# Nanobody design against a MerR family transcriptional regulator

The target is a MerR family DNA-binding transcriptional regulator from Actinomycetes.

Target sequence: MPNETGYTQDPADELLAIGPTARELQVSVETIRRWDAEGKIRSQRTLGGQRRFRRGDVDELLARLRAGTSS

Starting nanobody, numbered sequentially along the chain: QVQLQESGGGLVQAGSSLRLACAATGSNSSEADMGWYRQAPGKQRGMVAIIDPDGNADYADSVKGRFTISRDNAKNTVYLQMNSLKPEDTATYYCHALPGGGSRSGGGVLIYWGQGTQVTVSS

This is the structural model for those sequences.
Amino acid sequence: MPNETGYTQDPADELLAIGPTARELQVSVETIRRWDAEGKIRSQRTLGGQRRFRRGDVDELLARLRAGTSS
Amino acid sequence: QVQLQESGGGLVQAGSSLRLACAATGSNSSEADMGWYRQAPGKQRGMVAIIDPDGNADYADSVKGRFTISRDNAKNTVYLQMNSLKPEDTATYYCHALPGGGSRSGGGVLIYWGQGTQVTVSS
Repeated sequence: MPNETGYTQDPADELLAIGPTARELQVSVETIRRWDAEGKIRSQRTLGGQRRFRRGDVDELLARLRAGTSS
Repeated sequence: QVQLQESGGGLVQAGSSLRLACAATGSNSSEADMGWYRQAPGKQRGMVAIIDPDGNADYADSVKGRFTISRDNAKNTVYLQMNSLKPEDTATYYCHALPGGGSRSGGGVLIYWGQGTQVTVSS
């Protein structure tokens, strides 16, 4: 698995469920759903239709919120 | 695109109230989620409250029941009513805005910040 065509699993490509995402961003799950629907955060769906959020995207947003960086 | 101006901070005694205001100007400001983050010395900036254009609000657990966020869409202004203030509420309070979809974010949401207003609560 680790050496399939030289793939290295990038930790930033880890996918988070909506609960952990909401906890890290300090908002409710309902807010994460609305942000996703409005395009304020990106998600992808599992085969069962559940939202997943890329670790890199969540970490970037959280870092911007913690640093107070407009962009 | 969005500019934010806070007001209403100050030095107060524990148990007192303050009301912060944040006036927003610029495109998409009426469609933005708006709110307040705070940062005490030596701490990370953390969420206090946010409110969507329809008035639905989220609060940090530490302020629930004491703080109330509201907005006046006609004035593009968000308010934070802070009751029963504690020394632990001492921080710089920053207004923030997350505009609606279609923002010029290169991989995520655009975030705008005010310059901050100091709230100091003495025991």

All structures and outcomes here are computed predictions, and none has been measured experimentally.

## Round 1: threonine in place of Val109

Against the starting design, our baseline, the variant with threonine in place of Val109 ties on predicted affinity. Both residues at this CDR3 position lie against the target's Lys40 and hydrogen-bond through the backbone to its Arg64. Threonine keeps valine's branched shape, which probably explains the tolerance. Valine stays.

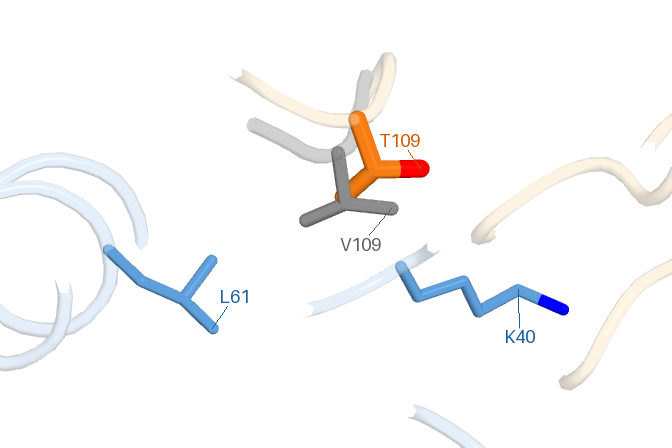
Threonine in place of Val109 near the target's Lys40 and Leu61, with the old side chain gray, the new one orange and target residues blue. In every panel, a dashed line is a polar contact in that particular model; the discussion ignores those that don't recur across predictions.

## Round 2: aspartate in place of Leu110

With aspartate in place of Leu110 in CDR3, predicted binding persists essentially unchanged. The leucine only grazes the target's Arg64 and Ser71. Aspartate settles against Ser71 but forms no salt bridge with the arginine, and the binder's Ile50 picks up the target's Val27. The position seems peripheral, and leucine is retained.

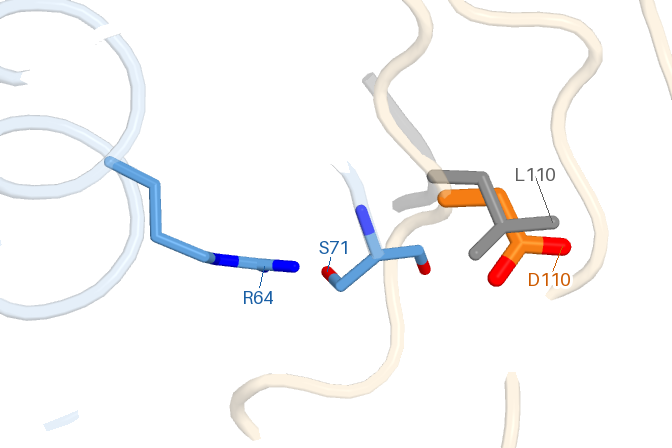
Aspartate in place of Leu110, with the target's Arg64 and Ser71.

## Round 3: alanine in place of Ile111

Consider alanine in place of Ile111: relative to the baseline, predicted affinity is lowered. This CDR3 isoleucine rests on the target's helical Arg64 and Leu65 and shares a backbone hydrogen bond with its Ser71. The variant cannot be placed reliably, but a methyl group presumably covers too little of that greasy surface. We keep isoleucine.

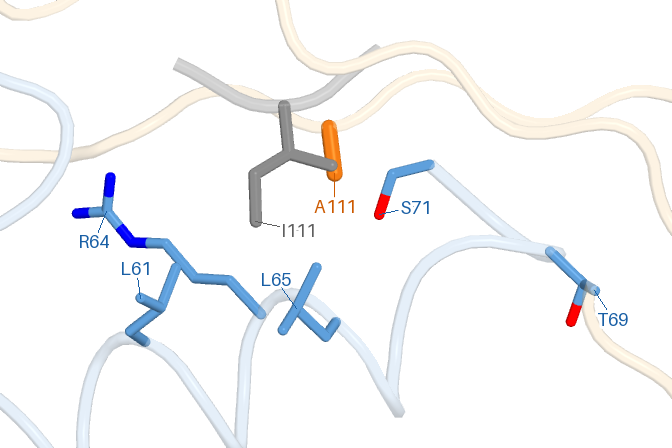
Alanine in place of Ile111, with the target's Leu61, Arg64, Leu65, Thr69 and Ser71.

## Round 4: serine in place of Asp33

For serine in place of Asp33, predicted binding moves neither up nor down. This CDR1 aspartate forms salt bridges with the target's Arg34 and Lys40, and both contacts and hydrogen-bonds to its Trp35. Serine merely brushes Trp35 and Lys40. Aspartate also sits near the target's Glu38, so relief from that repulsion may offset the lost bonds. The baseline stands.

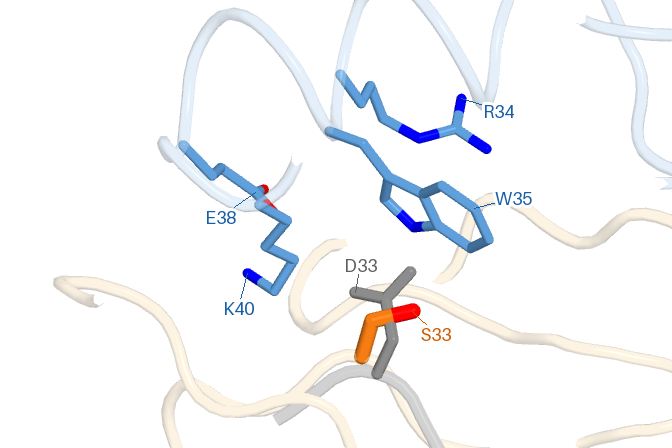
Serine in place of Asp33, with the target's Arg34, Trp35, Glu38 and Lys40.

## Round 5: lysine in place of Asp52

Here it is lysine in place of Asp52, in CDR2, and predicted binding holds. The salt bridge to the target's Arg34 disappears, but lysine still lies along that arginine and hydrogen-bonds to the neighboring Thr31. Elsewhere, the binder's Asp33 and Trp113 lose some contacts. Tolerating a charge reversal suggests that the original salt bridge is worth little overall. Lysine is not adopted.

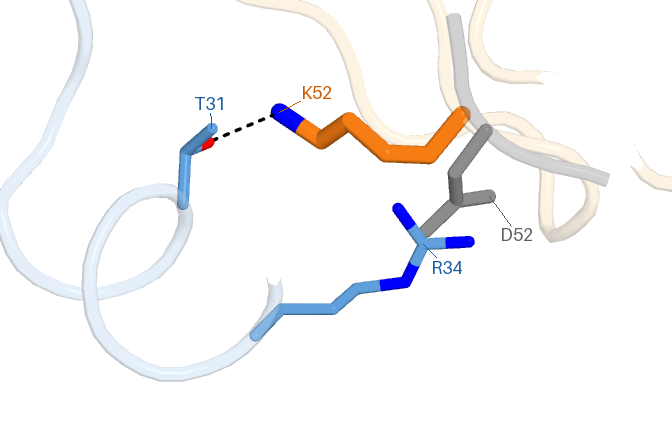
Lysine in place of Asp52, with the target's Thr31 and Arg34.

## Round 6: glycine in place of Asp33

Glycine in place of Asp33 comes out as unfavorable for predicted binding. No dependable pose emerges, so we cannot inspect the new contacts. Serine also gives up the salt bridges and is tolerated, so lost charge is an unlikely explanation. Glycine may loosen the backbone or leave a gap beside the target's Trp35. Aspartate remains.

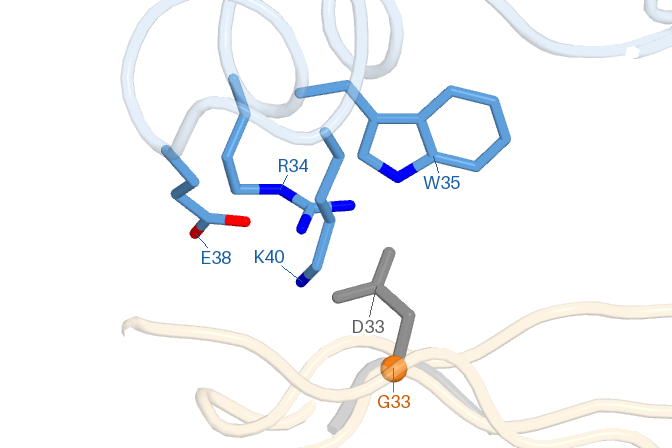
Glycine in place of Asp33, laid onto the earlier design's pose, with the target's Arg34, Trp35, Glu38 and Lys40.

## Round 7: alanine in place of Pro99

Against the baseline, the variant with alanine in place of Pro99 wins on predicted affinity. Either residue makes only glancing contact with the target's Lys40. In the binder's framework, Met47 gains the target's Val27, while Arg45 and Trp113 stop leaning on its Arg66 and Ser70, respectively. These shifts do not clearly explain the gain, though removing the proline ring may let CDR3 settle more comfortably. This becomes the baseline.

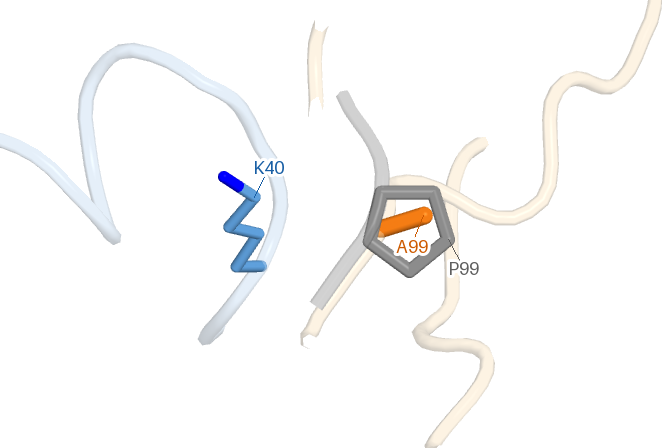
Alanine in place of Pro99, with the target's Lys40.

## Round 8: leucine in place of Gly108

With leucine in place of Gly108, binding to the target probably improves. Neither residue makes a lasting contact with the target. The target's Lys40 does switch partners, losing the binder's Asp33 and hydrogen-bonding to the backbone of its Gly100. The effect looks indirect, perhaps because leucine restrains a glycine-rich stretch of CDR3. We carry it forward alongside Ala99.

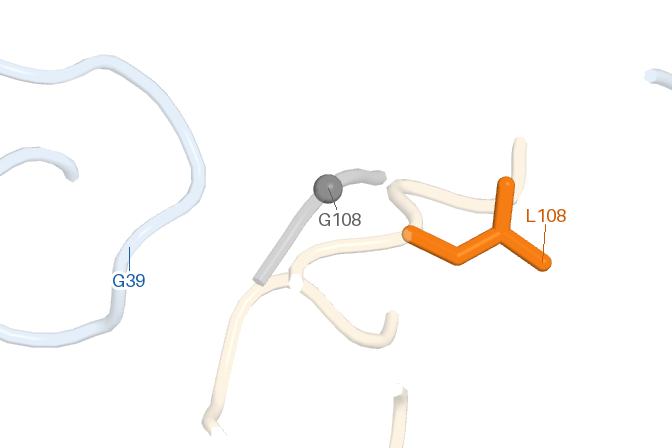
Leucine in place of Gly108, with the target's Gly39.

## Round 9: aspartate in place of Leu98

Take aspartate in place of Leu98: predicted affinity falls sharply. This CDR3 leucine sits against the target's Trp35 and Lys40, and without it the complex has no trustworthy pose. A nearby lysine might seem to invite an acid, but the site probably needs a hydrophobic partner for the indole ring and the lysine's carbon chain. Burying a carboxylate there would be costly. Leucine stays.

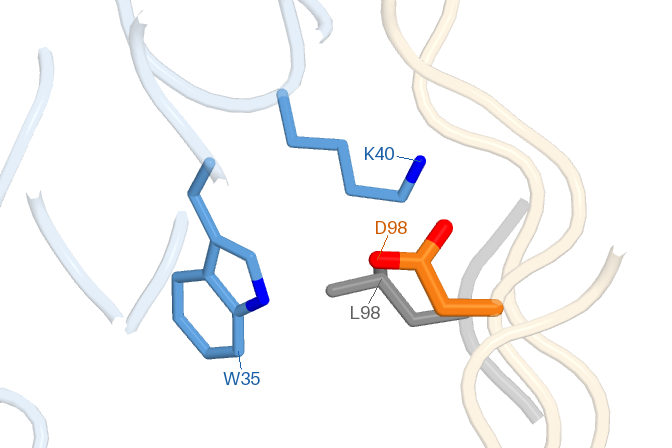
Aspartate in place of Leu98, laid onto the earlier design's pose, with the target's Trp35 and Lys40.

## Round 10: phenylalanine in place of Asp52

For phenylalanine in place of Asp52, predicted binding moves strongly upward. The ring covers the target's Thr31 and Arg34, giving up aspartate's salt bridge. Arg34 also loses its bridge to the binder's Asp33, but gains one to Asp54 and a contact with Asn56, both in CDR2.

Further off, the binder's Ile50 gains the target's Trp35, while its Asp58 and Ile111 lose the target's Val27 and Leu65, respectively. Aromatic faces suit arginine, so the likely benefit is a broad surface against Arg34, with Asp54 taking over the charge pairing. This is the new baseline.

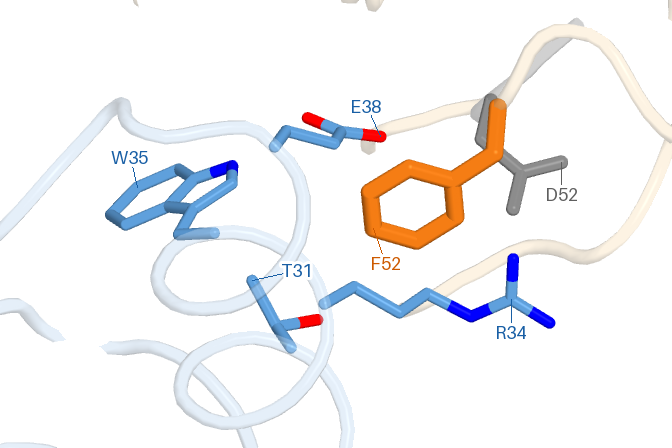
Phenylalanine in place of Asp52, with the target's Thr31, Arg34, Trp35 and Glu38.

## Round 11: tyrosine in place of Ala99

This time it is tyrosine in place of Ala99, and predicted binding worsens. Despite its size, tyrosine only skims the target's Lys40, as alanine does. Meanwhile the binder's Met47 loses both its packing and its backbone hydrogen bond with the target's Gln26. With alanine ahead of both proline and tyrosine, a small, unconstrained residue seems to suit this spot. Alanine is kept.

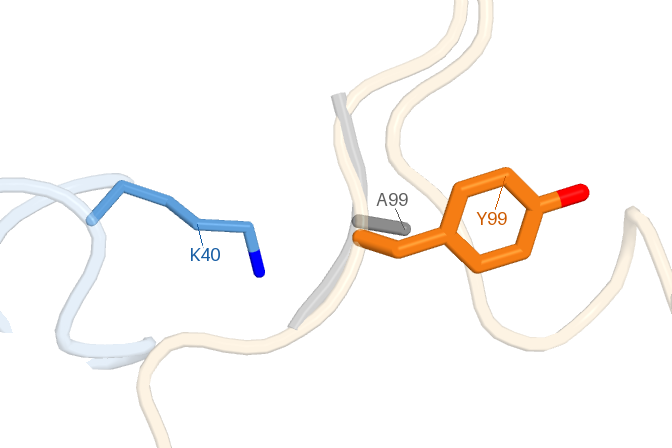
Tyrosine in place of Ala99, with the target's Lys40.

## Round 12: proline in place of Gly100

The predicted effect of proline in place of Gly100 is unfavorable. This CDR3 glycine hydrogen-bonds through its backbone to the target's Lys40, whereas proline just rests against it. The lysine turns to the binder's Asp33 and Leu98 backbone instead. The binder's Ile111 regains the target's Leu65, but its Ile50 loses Trp35. Proline may force a less suitable loop shape, so glycine remains.

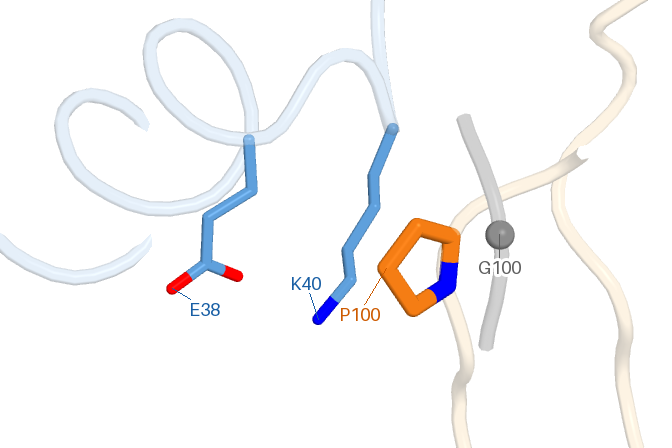
Proline in place of Gly100, with the target's Glu38 and Lys40.

## Round 13: leucine in place of Phe52

Against the baseline, the variant with leucine in place of Phe52 loses heavily on predicted affinity. Leucine still touches the target's Arg34 but no longer reaches its Thr31, and the binder's Ile111 recovering the target's Leu65 does not compensate. Hydrophobicity alone appears insufficient. Comparing aspartate, lysine and leucine with phenylalanine points to the broad, flat ring, which we retain.

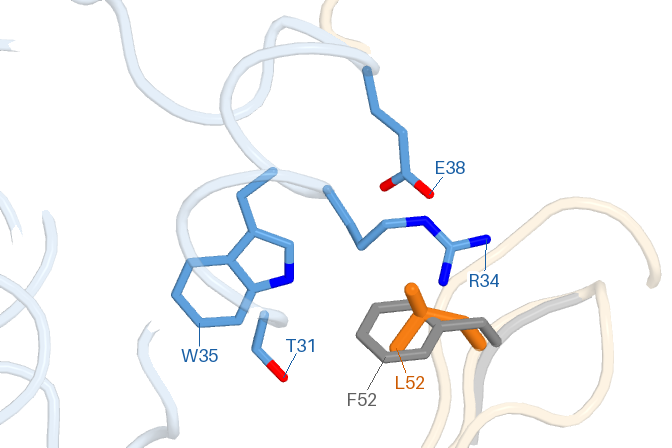
Leucine in place of Phe52, with the target's Thr31, Arg34, Trp35 and Glu38.

## Round 14: serine in place of Arg104

With serine in place of Arg104, binding probably stays about the same. Neither side chain at this CDR3 position engages the target consistently. Removing a positive charge might be expected to help against a surface rich in arginine, but this one is presumably too remote to matter. The baseline is unchanged.

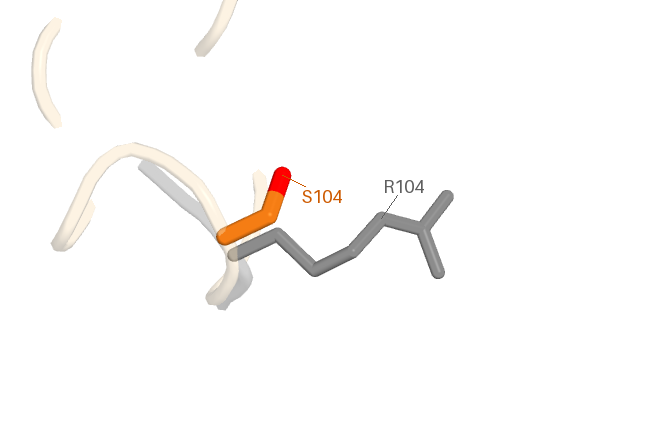
Serine in place of Arg104, with no target residue close enough to be drawn.

## Round 15: serine in place of Ile111

Consider serine in place of Ile111: predicted affinity drops steeply. Serine keeps contact with the target's Arg64 and hydrogen-bonds to its backbone, but the main-chain bond with the target's Ser71 is gone. The binder's Met47 also releases the target's Gln26, and its Trp113 comes off Thr69. Together with the alanine result, this suggests that nonpolar bulk here helps seat the wider interface. Isoleucine stays.

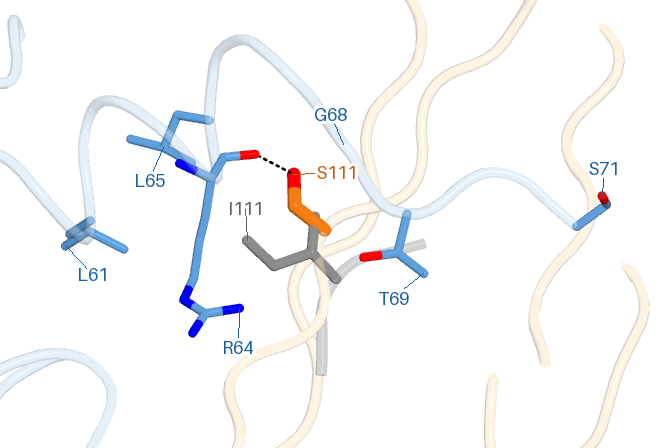
Serine in place of Ile111, with the target's Leu61, Arg64, Leu65, Gly68, Thr69 and Ser71.

## Round 16: glutamate in place of Val109

For glutamate in place of Val109, predicted binding moves sharply downward. Glutamate lies against the target's Lys40, Leu61 and Arg64, and forms a salt bridge with the arginine. However, valine's backbone hydrogen bond to Arg64 is lost, and Lys40 trades the binder's Gly100 backbone for Asp33. Since threonine is tolerated, the likely problem is a long, charged side chain beside Leu61 that displaces those backbone bonds. We keep valine.

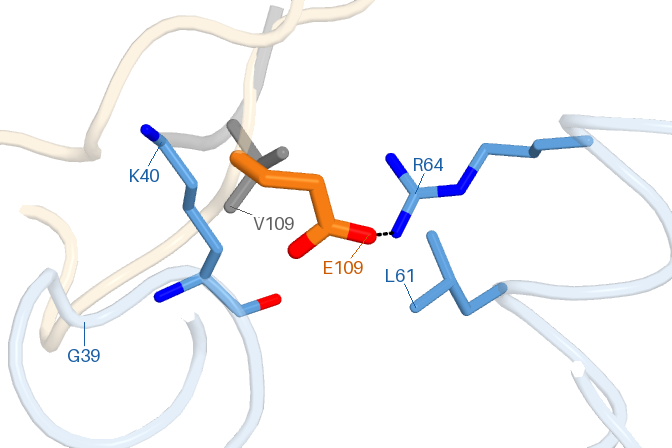
Glutamate in place of Val109, with the target's Gly39, Lys40, Leu61 and Arg64.

## Round 17: aspartate in place of Asn56

Now it is aspartate in place of Asn56, and predicted binding holds. Asparagine's simple contact with the target's Arg34 becomes a salt bridge. That arginine already pairs with the binder's Asp54, so another acid may only repay the cost of shedding its water. Asparagine is retained.

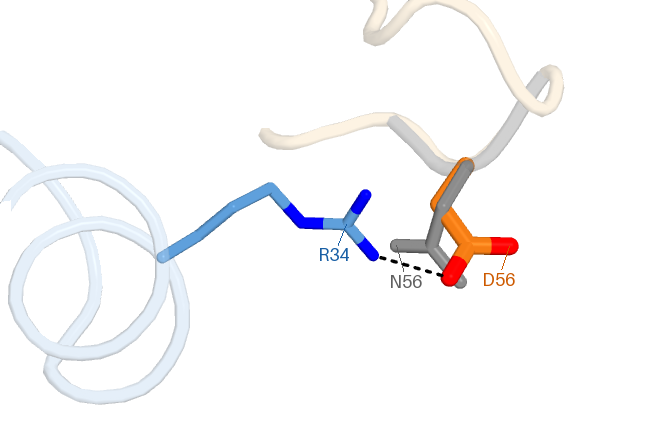
Aspartate in place of Asn56, with the target's Arg34.

## Round 18: isoleucine in place of Leu110

Isoleucine in place of Leu110 comes out as neutral for predicted binding. Both side chains make only faint contact with the target's Arg64 and Ser71. As aspartate also ties here, the position probably contributes little, and leucine stays.

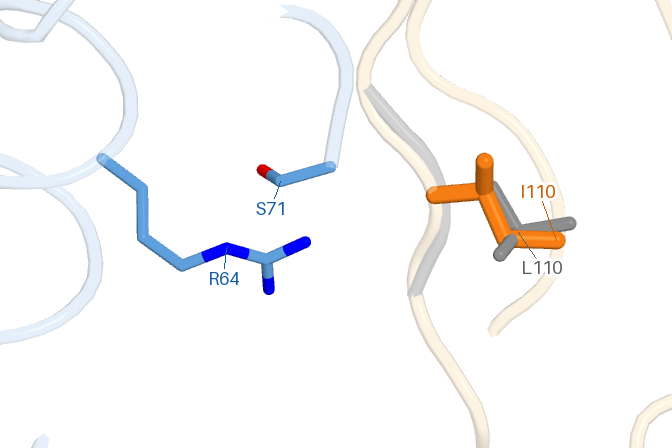
Isoleucine in place of Leu110, with the target's Arg64 and Ser71.

## The final design and what the target favors

The best design is the baseline from round 10, with phenylalanine in place of Asp52, alanine in place of Pro99 and leucine in place of Gly108. It is predicted to bind far better than the starting nanobody, and its interface is modelled with confidence.

Final sequence: QVQLQESGGGLVQAGSSLRLACAATGSNSSEADMGWYRQAPGKQRGMVAIIFPDGNADYADSVKGRFTISRDNAKNTVYLQMNSLKPEDTATYYCHALAGGGSRSGGLVLIYWGQGTQVTVSS

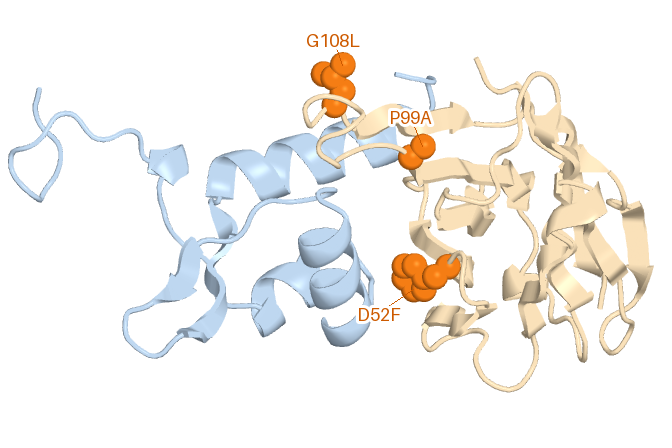
The whole final complex, with the target pale blue, the binder pale orange and side chains that differ from the start as orange spheres.

The predictions favor an aromatic ring at binder position 52, covering the target's Thr31 and Arg34, with Asp54 nearby to pair with the arginine. They favor sizable hydrophobic side chains at 98, against the target's Trp35 and Lys40, and at 111, against its Arg64. Position 109 suits a compact, branched, uncharged residue that preserves the backbone bond to Arg64.

Loop shape also seems to matter, with alanine preferred at binder position 99, glycine at 100 and leucine at 108. Positions 56, 104 and 110 tolerate the changes tried. The binder's Gln44, Met47, Ile50, Asp58 and Trp113 all contact the target but are never varied, so their importance is untested.

The predictions argue against acids at binder positions 98 and 109, small residues at 111, glycine at 33, leucine at 52, tyrosine at 99 and proline at 99 or 100. Although the target presents several basic side chains, simply adding acids opposite them brings no predicted gain. It appears to prefer well-fitted nonpolar and aromatic surfaces, with the backbone hydrogen bonds left intact.